Q: A lone tyrosine, between an asparagine and two prolines, marks the site on this target, a bacterial HMA domain-containing protein. The binder is an antibody Fv.

Target: MSEIEFYVPAMHCAHCIHTIKMELHELNGVRAVEADLSSKKVRVQYEAPATPESIEKLLVEINYPPQKA

Starting binder: VH: EVQLVQSGAEVKKPGASVKVSCKASGYTITDDYIHWVRQAPGQGLEWIGGIFPGYGYSKYRQKFQGRVTMTADTSTSTVYMELSSLRSEDTAVYYCARLEIFMGKWHPGVGFSVWGQGTLVTVSS VL: DVQVTQSPSSLSASVGDRVTITCRSSQSLYDSSRHLHPSWYLHKPGKAPQLLIYEVSKRASGVPDRFSGSGSGTDFTLTISSLQPEDFATYYCMQILYFTATFGQGTKVEIK

Folding the sequences together gives this model.
Amino acid sequence: MSEIEFYVPAMHCAHCIHTIKMELHELNGVRAVEADLSSKKVRVQYEAPATPESIEKLLVEINYPPQKA
Amino acid sequence: EVQLVQSGAEVKKPGASVKVSCKASGYTITDDYIHWVRQAPGQGLEWIGGIFPGYGYSKYRQKFQGRVTMTADTSTSTVYMELSSLRSEDTAVYYCARLEIFMGKWHPGVGFSVWGQGTLVTVSS
Amino acid sequence: DVQVTQSPSSLSASVGDRVTITCRSSQSLYDSSRHLHPSWYLHKPGKAPQLLIYEVSKRASGVPDRFSGSGSGTDFTLTISSLQPEDFATYYCMQILYFTATFGQGTKVEIK
């Protein structure tokens, strides 16, 4: 089990959290997703076949691109 | 001022390749998307594909898959689109465009807020 | 991919007319797990396209308030309340879903 954290500045509302969690959980291998509006952080617990790259690509595709803080 | 400035017009033979550049200024290209759109004579706008330079992620319209490659050089703030195996129907004006993310009430909004000036690519025998 | 159909393909109008252009997508805004991202563009020969409306009804910076957008479900509308001489152009709707953009075929607005 691996964990990664992203800075997601476009996550600005409760509905944004719902969308991010729902989409990430559709990726095979994603086990848990936690999101915090105040810090703009999204934390993902995952295992194969999910990878940091596949998680990043999905976030980019749904208009929530992760960025370097 | 946000700007996208493209390379100049090209004349190519069928079967050749073309590489069009799109130099960005006034914003950080690793934070947003650059997409490519073309318009052939007498036709509408056609999406080719896009790139998110921050992660090097690109996605192409299916009909261009295998013929198009989009790359970015973040050190020069420049995105490139290369189209190979050119045919006469690839004659078009090619635009790069920034897909900007806006804050919406329920989710981010998006739109092509800034466009390059266009690059005419002519494919003829 | 989303299929996008625009109507009419062309229209003739006079300065001051109200113009309505419709865009229909194959995916509904009500698709519960996903949101379409509609937008509208103006394009004149020899110029780059210009963003008018994003997210159904939001005007881009500097766009006059005679331009408005509306819609729900699969149907989206661009309205020009009083056509001006500079508004004779081709208009495109565009939908984004999962990074993929799809343009309508365009509506040419010509002087009557």

How should I read the comparisons?

A: Every structure, and every verdict on whether binding rises, falls or holds, is computed rather than measured. HC and LC mark the binder's heavy and light chains, and residues without either label belong to the target. Numbering runs sequentially along each chain.

Q: Give me a call on HC G104L + LC S32G: keep, cut, or indifferent?

A: Cut; predicted binding is far worse than the starting design's. HC Gly104 in CDR-H3 makes a backbone hydrogen bond to the target's His12, while LC Ser32 in CDR-L1 has no stable contact. The mutant cannot be placed reliably on the target, so neither substitution can be singled out.

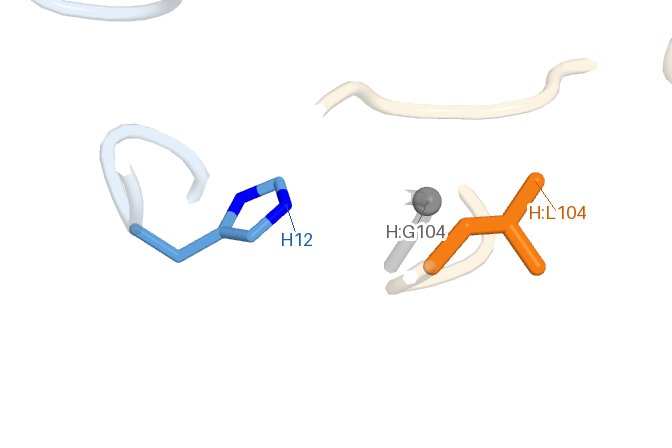
HC G104L near His12, laid onto the earlier pose, with the old side chain gray, the new one orange and target residues blue. Dashes in these pictures mark polar contacts in a single prediction; the description keeps to bonds found in a majority of the models.

Q: Would HC Y57V + HC M103P + LC F99M bind any differently from the starting design?

A: Yes, more strongly by prediction, and all three carry forward. In CDR-H2, HC Val57 still rests against the helical Lys57 and Val60 but gives up the tyrosine's hydrogen bond to Glu61. HC Pro103 only grazes His12, where methionine met both Ala10 and His12. In CDR-L3, LC Met99 touches Glu61 without the phenylalanine's backbone bond or Val60 contact.

Elsewhere, HC Gly54 gains a backbone bond to Lys68 and HC Tyr55 reaches Val60, while HC Lys59 loses its salt bridge to Glu61. With so much lost, the contacts don't readily explain the gain.

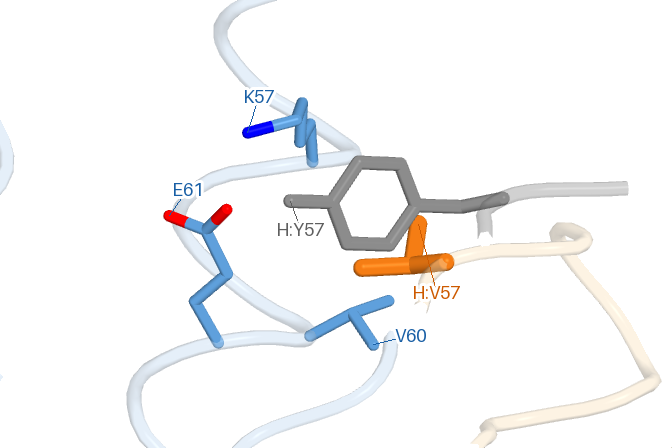
HC Y57V beside the target's Lys57, Val60 and Glu61.

Q: How does HC G54P + HC Y55N change affinity?

A: It is predicted to lower it sharply, leaving no dependable pose. HC Gly54 bonds to Lys68 through its backbone, and HC Tyr55 lies across Glu56, Val60, Pro66 and Lys68. Proline restricts the backbone and asparagine lacks the broad ring, so either could plausibly unseat CDR-H2.

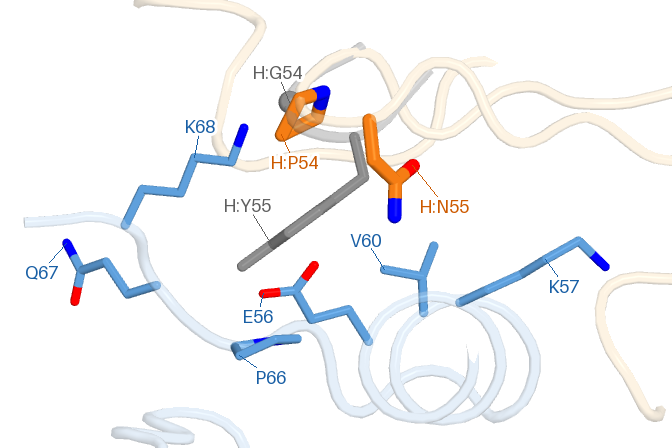
HC G54P + HC Y55N laid onto the earlier pose, near Glu56, Val60, Pro66 and Lys68.

Q: Briefly: HC Y33L + HC L99R and binding?

A: A severe predicted loss. HC Tyr33 in CDR-H1 hydrogen-bonds to the Val60 backbone and contacts Val60, Asn63 and Pro65, while HC Leu99 in CDR-H3 skims Asn63. Leucine cannot supply that bond, and arginine may bring charge into a tight space, but the mutant's placement is too uncertain to tell.

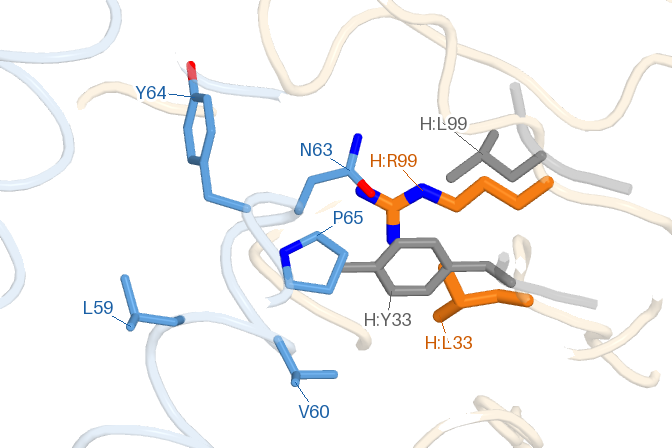
HC Y33L + HC L99R near the target's Val60, Asn63 and Pro65.

Q: Assuming HC Y33N + HC P103A were built, would it beat the best design so far?

A: Probably not; it is expected to fall short. Neither new residue holds a steady contact, so the tyrosine's grip around Val60 and the proline's light touch on His12 both go. Asparagine is polar but presumably too short to stand in for tyrosine. The HC Lys59 salt bridge returns without making up the difference.

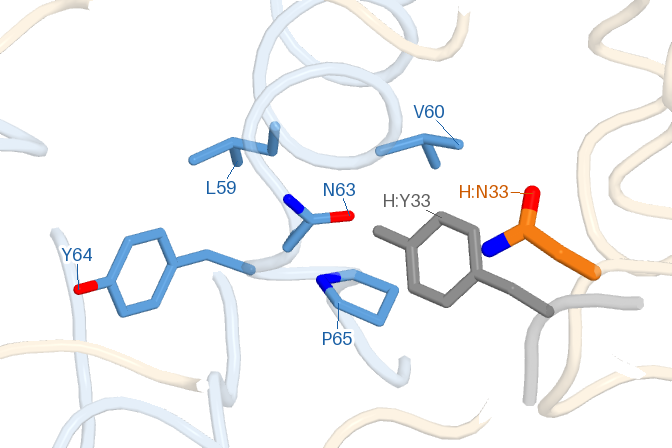
HC Y33N near the target's Val60, Asn63 and Pro65.

Q: Keep, cut, or indifferent on HC Y33H + HC I101D?

A: Cut; modelled binding worsens greatly, and the pose shifts. HC His33 loses the tyrosine's contacts. In CDR-H3, HC Asp101 hydrogen-bonds to Asn63, which isoleucine simply leaned against. That bond may not repay the cost of stripping water from a carboxylate.

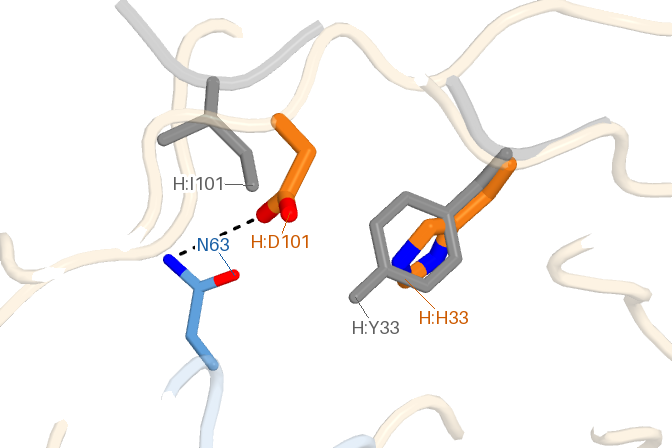
HC Y33H + HC I101D near Asn63, with the old binder laid onto the new pose.

Q: Would HC W106D + HC P108I bind any differently from the best design so far?

A: Yes, it is computed to bind more strongly, and both CDR-H3 substitutions stay. HC Asp106 only brushes Cys13 and His15, as tryptophan did. HC Ile108 settles against Asn63 and Tyr64, whereas proline scarcely reached Cys16 and Tyr64. HC Val110 also meets Asn63, LC His35 bonds to His15, and HC Lys59 regains its salt bridge. A fuller nonpolar fit against the Tyr64 loop is a plausible cause, though the pair isn't separated.

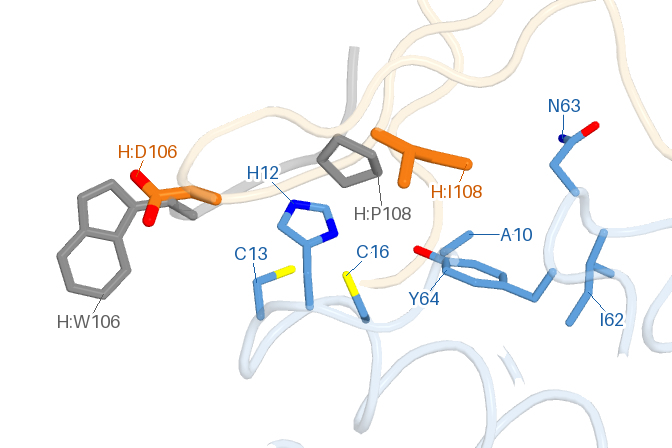
HC W106D + HC P108I near the target's Cys13, Cys16, Asn63 and Tyr64.

Q: What does HC F52Y + HC G104L do to affinity?

A: It raises predicted affinity, making this the best design so far. HC Tyr52 in CDR-H2 keeps the ring on Val60 and Pro65 and adds a hydrogen bond to the Pro66 backbone. Loops often leave backbone groups free for such a hydroxyl. HC Leu104 preserves the backbone bond to His12. Meanwhile HC Tyr55 reaches Gln67 but stops bonding to Pro66, and LC His35 leaves His15.

HC G104L also appeared in the first mutant, so that failure probably reflects LC S32G or the different surrounding sequence.

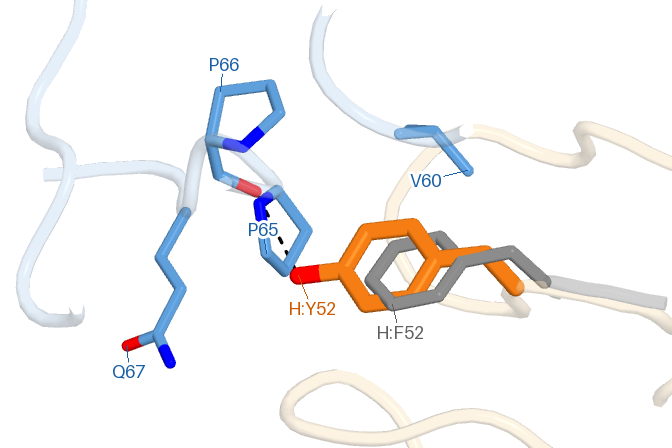
HC F52Y beside the target's Val60, Pro65, Pro66 and Gln67.

Q: In short: HC I101L + HC D106L and binding?

A: The prediction is weaker binding. HC Leu101 still meets Asn63, and HC Leu106 remains at the fringe of Cys13 and His15, so local contacts don't explain it. Farther off, HC Tyr52 loses its Pro66 bond, and HC Asp31 and HC Tyr55 release Gln67, which may matter more.

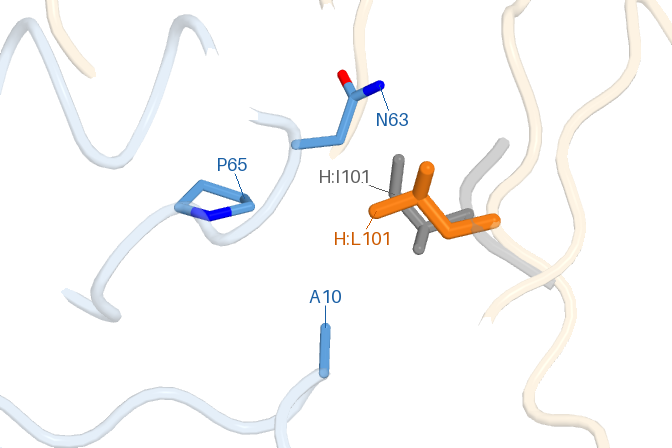
HC I101L near the target's Ala10, Asn63 and Pro65.

Q: If HC L99D + LC Y98F were built, would it outdo the best design so far?

A: Probably not; its computed binding is weaker. HC Asp99 loses leucine's faint contact with Asn63. LC Tyr98 in CDR-L3 hydrogen-bonds to the helical Glu23, which phenylalanine cannot do, although it keeps the ring contacts and adds Thr19 and a backbone bond to Asn63. The missing hydroxyl or the new charge could be responsible.

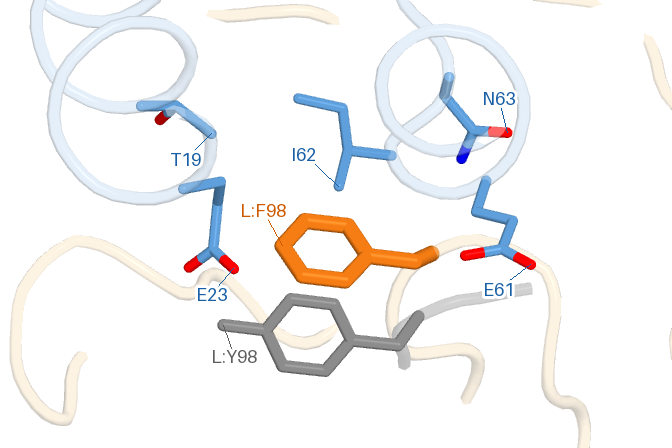
LC Y98F near Thr19, Glu23, Glu61, Ile62 and Asn63, with the old binder laid onto the new pose.

Q: Your call on HC I101N + HC I108M: keep, cut, or indifferent?

A: Cut; predicted binding worsens. HC Asn101 trades packing against Asn63 for a bond to its backbone. HC Met108 keeps Tyr64 but leaves Asn63 for Ala10 and His12. This suggests that close nonpolar cover suits Asn63, though the HC Tyr52 bond to Pro66 disappears too.

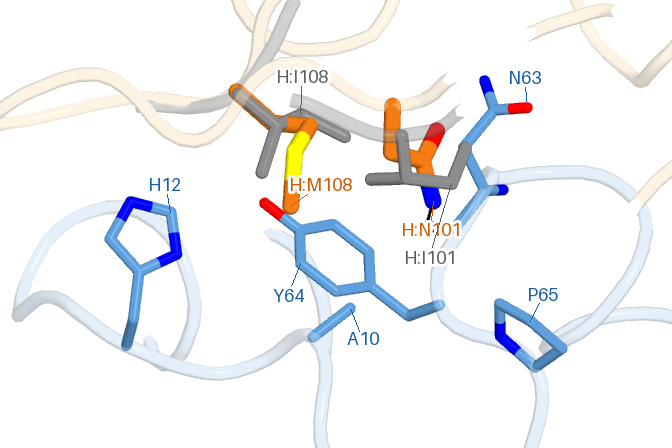
HC I101N + HC I108M near the target's Ala10, His12, Asn63 and Tyr64.

Q: Would HC P103S + HC I108V make any difference to binding?

A: Yes, it is expected to bind more weakly. HC Ser103 contacts His12 as proline does, while HC Val108, a carbon shorter than isoleucine, holds Tyr64 but no longer reaches Asn63. Either that gap or a more flexible CDR-H3 could account for the drop.

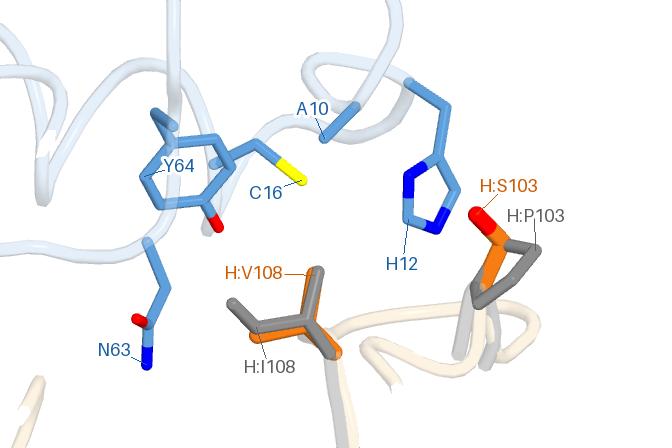
HC P103S + HC I108V near the target's His12, Asn63 and Tyr64.

Q: How does HC Y33F + HC I108L + LC Y98K change affinity?

A: It probably lowers it, going by the prediction. HC Phe33 stays on Val60 but loses the hydrogen bond and the Pro65 contact. HC Leu108 keeps Tyr64 and exchanges Asn63 for Ala10. LC Lys98 forms a salt bridge with Glu23 and touches Ile62, but lets go of Glu61. The new charge pair apparently cannot offset the combined losses.

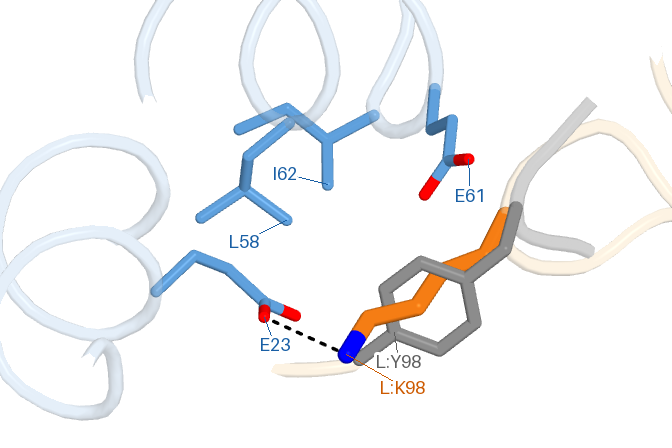
LC Y98K beside the target's Glu23, Leu58, Glu61 and Ile62.

Q: Briefly: HC D31E + HC Y52W and binding?

A: It impairs modelled binding. HC Glu31 in CDR-H1 meets Gln67 as aspartate does. HC Trp52 retains the tyrosine's contacts, including the Pro66 bond, and extends to Gln67, while LC His37 gains a bond to Asn63. These contacts leave the decline unexplained.

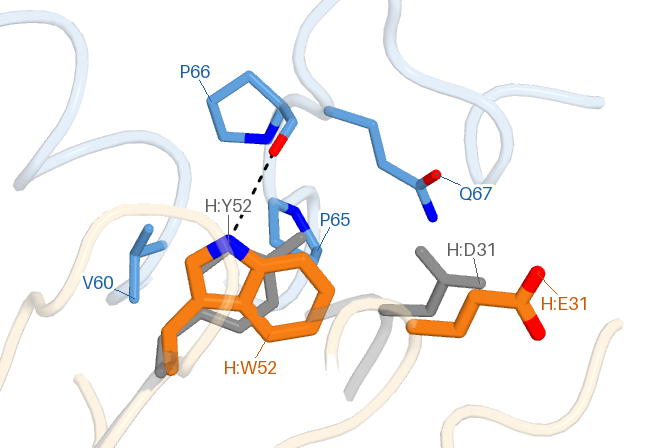
HC D31E + HC Y52W near the target's Val60, Pro65, Pro66 and Gln67.

Q: Suppose HC D31N + LC P38R + LC Y98G were built. Would it beat the best design so far?

A: Probably not; it is predicted to fall behind. HC Asn31 adds a bond to the Lys68 backbone, and LC Arg38 in CDR-L1, like the proline, makes no lasting contact. LC Gly98 bonds to Asn63 through its backbone but has no side chain for Glu23, Glu61 and Ile62. Losing that ring, along with the HC Lys59 salt bridge, may outweigh the gains.

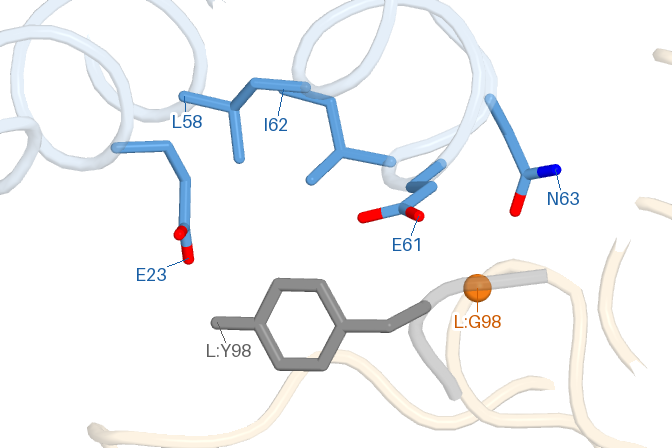
LC Y98G near the target's Glu23, Glu61, Ile62 and Asn63.

Q: Keep, cut, or indifferent on LC Y98I + LC M99V?

A: Cut; computed binding is far worse. LC Ile98 keeps Glu61 and gains a backbone bond to Asn63, but loses Glu23 and Ile62. In the best design so far, LC Met99 touches Val60 and Glu61 and pairs backbone to backbone with Glu61, whereas valine merely contacts Glu61. The HC Lys59 salt bridge goes too. Adjacent beta-branched residues may fit poorly against these helices.

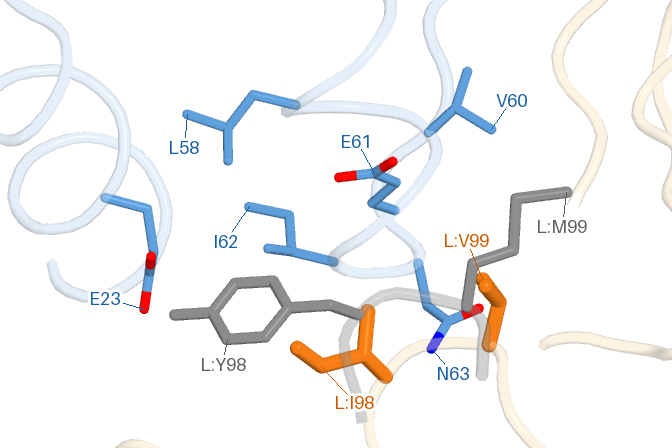
LC Y98I + LC M99V near the target's Glu23, Val60, Glu61 and Ile62.

Q: Would HC D31S + HC D32H bind any differently?

A: No, predicted binding is essentially the same, and neither is adopted. HC Ser31 replaces packing against Gln67 with a backbone hydrogen bond to it, and HC position 32 has no consistent contact either way. These CDR-H1 negative charges appear dispensable.

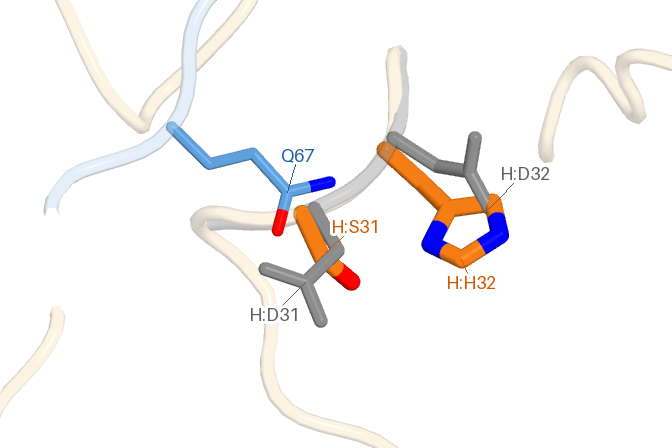
HC D31S + HC D32H beside the target's Gln67.

Q: Which design comes out best overall?

A: The one carrying HC F52Y + HC Y57V + HC M103P + HC G104L + HC W106D + HC P108I + LC F99M. It is predicted to bind far better than the start, with a confidently modelled interface.

Final binder: VH: EVQLVQSGAEVKKPGASVKVSCKASGYTITDDYIHWVRQAPGQGLEWIGGIYPGYGVSKYRQKFQGRVTMTADTSTSTVYMELSSLRSEDTAVYYCARLEIFPLKDHIGVGFSVWGQGTLVTVSS VL: DVQVTQSPSSLSASVGDRVTITCRSSQSLYDSSRHLHPSWYLHKPGKAPQLLIYEVSKRASGVPDRFSGSGSGTDFTLTISSLQPEDFATYYCMQILYMTATFGQGTKVEIK

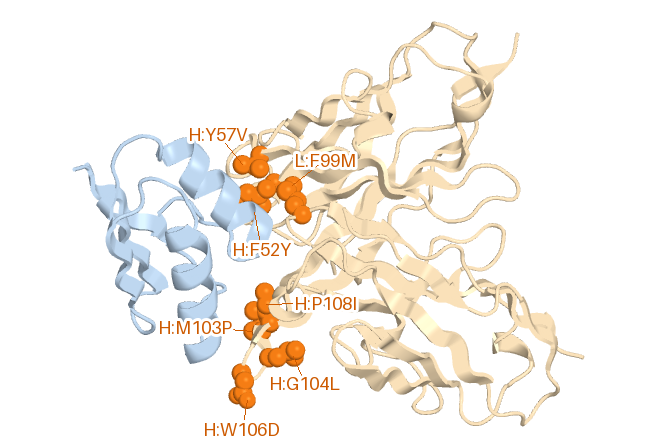
The whole final complex, with the target pale blue, the binder pale orange and side chains that differ from the start as orange spheres.

Q: What does this target want from a binder?

A: The predictions favor tyrosines that both pack and hydrogen-bond: HC Tyr33 to the Val60 backbone, HC Tyr52 to the Pro66 backbone and LC Tyr98 to Glu23. They also favor the broad ring of HC Tyr55 over Pro66 to Lys68, and isoleucines at HC 101 and HC 108 against the Asn63 and Tyr64 loop. Around these, HC Val57 and LC Met99 cover Val60, HC Lys59 pairs with Glu61, and the CDR-H3 backbone bonds to His12.

They argue against removing those rings or hydroxyls, reshaping either isoleucine, putting charge at HC 99 or HC 101, or placing proline at HC 54. Every mutant combines substitutions, so each single-position preference remains an inference.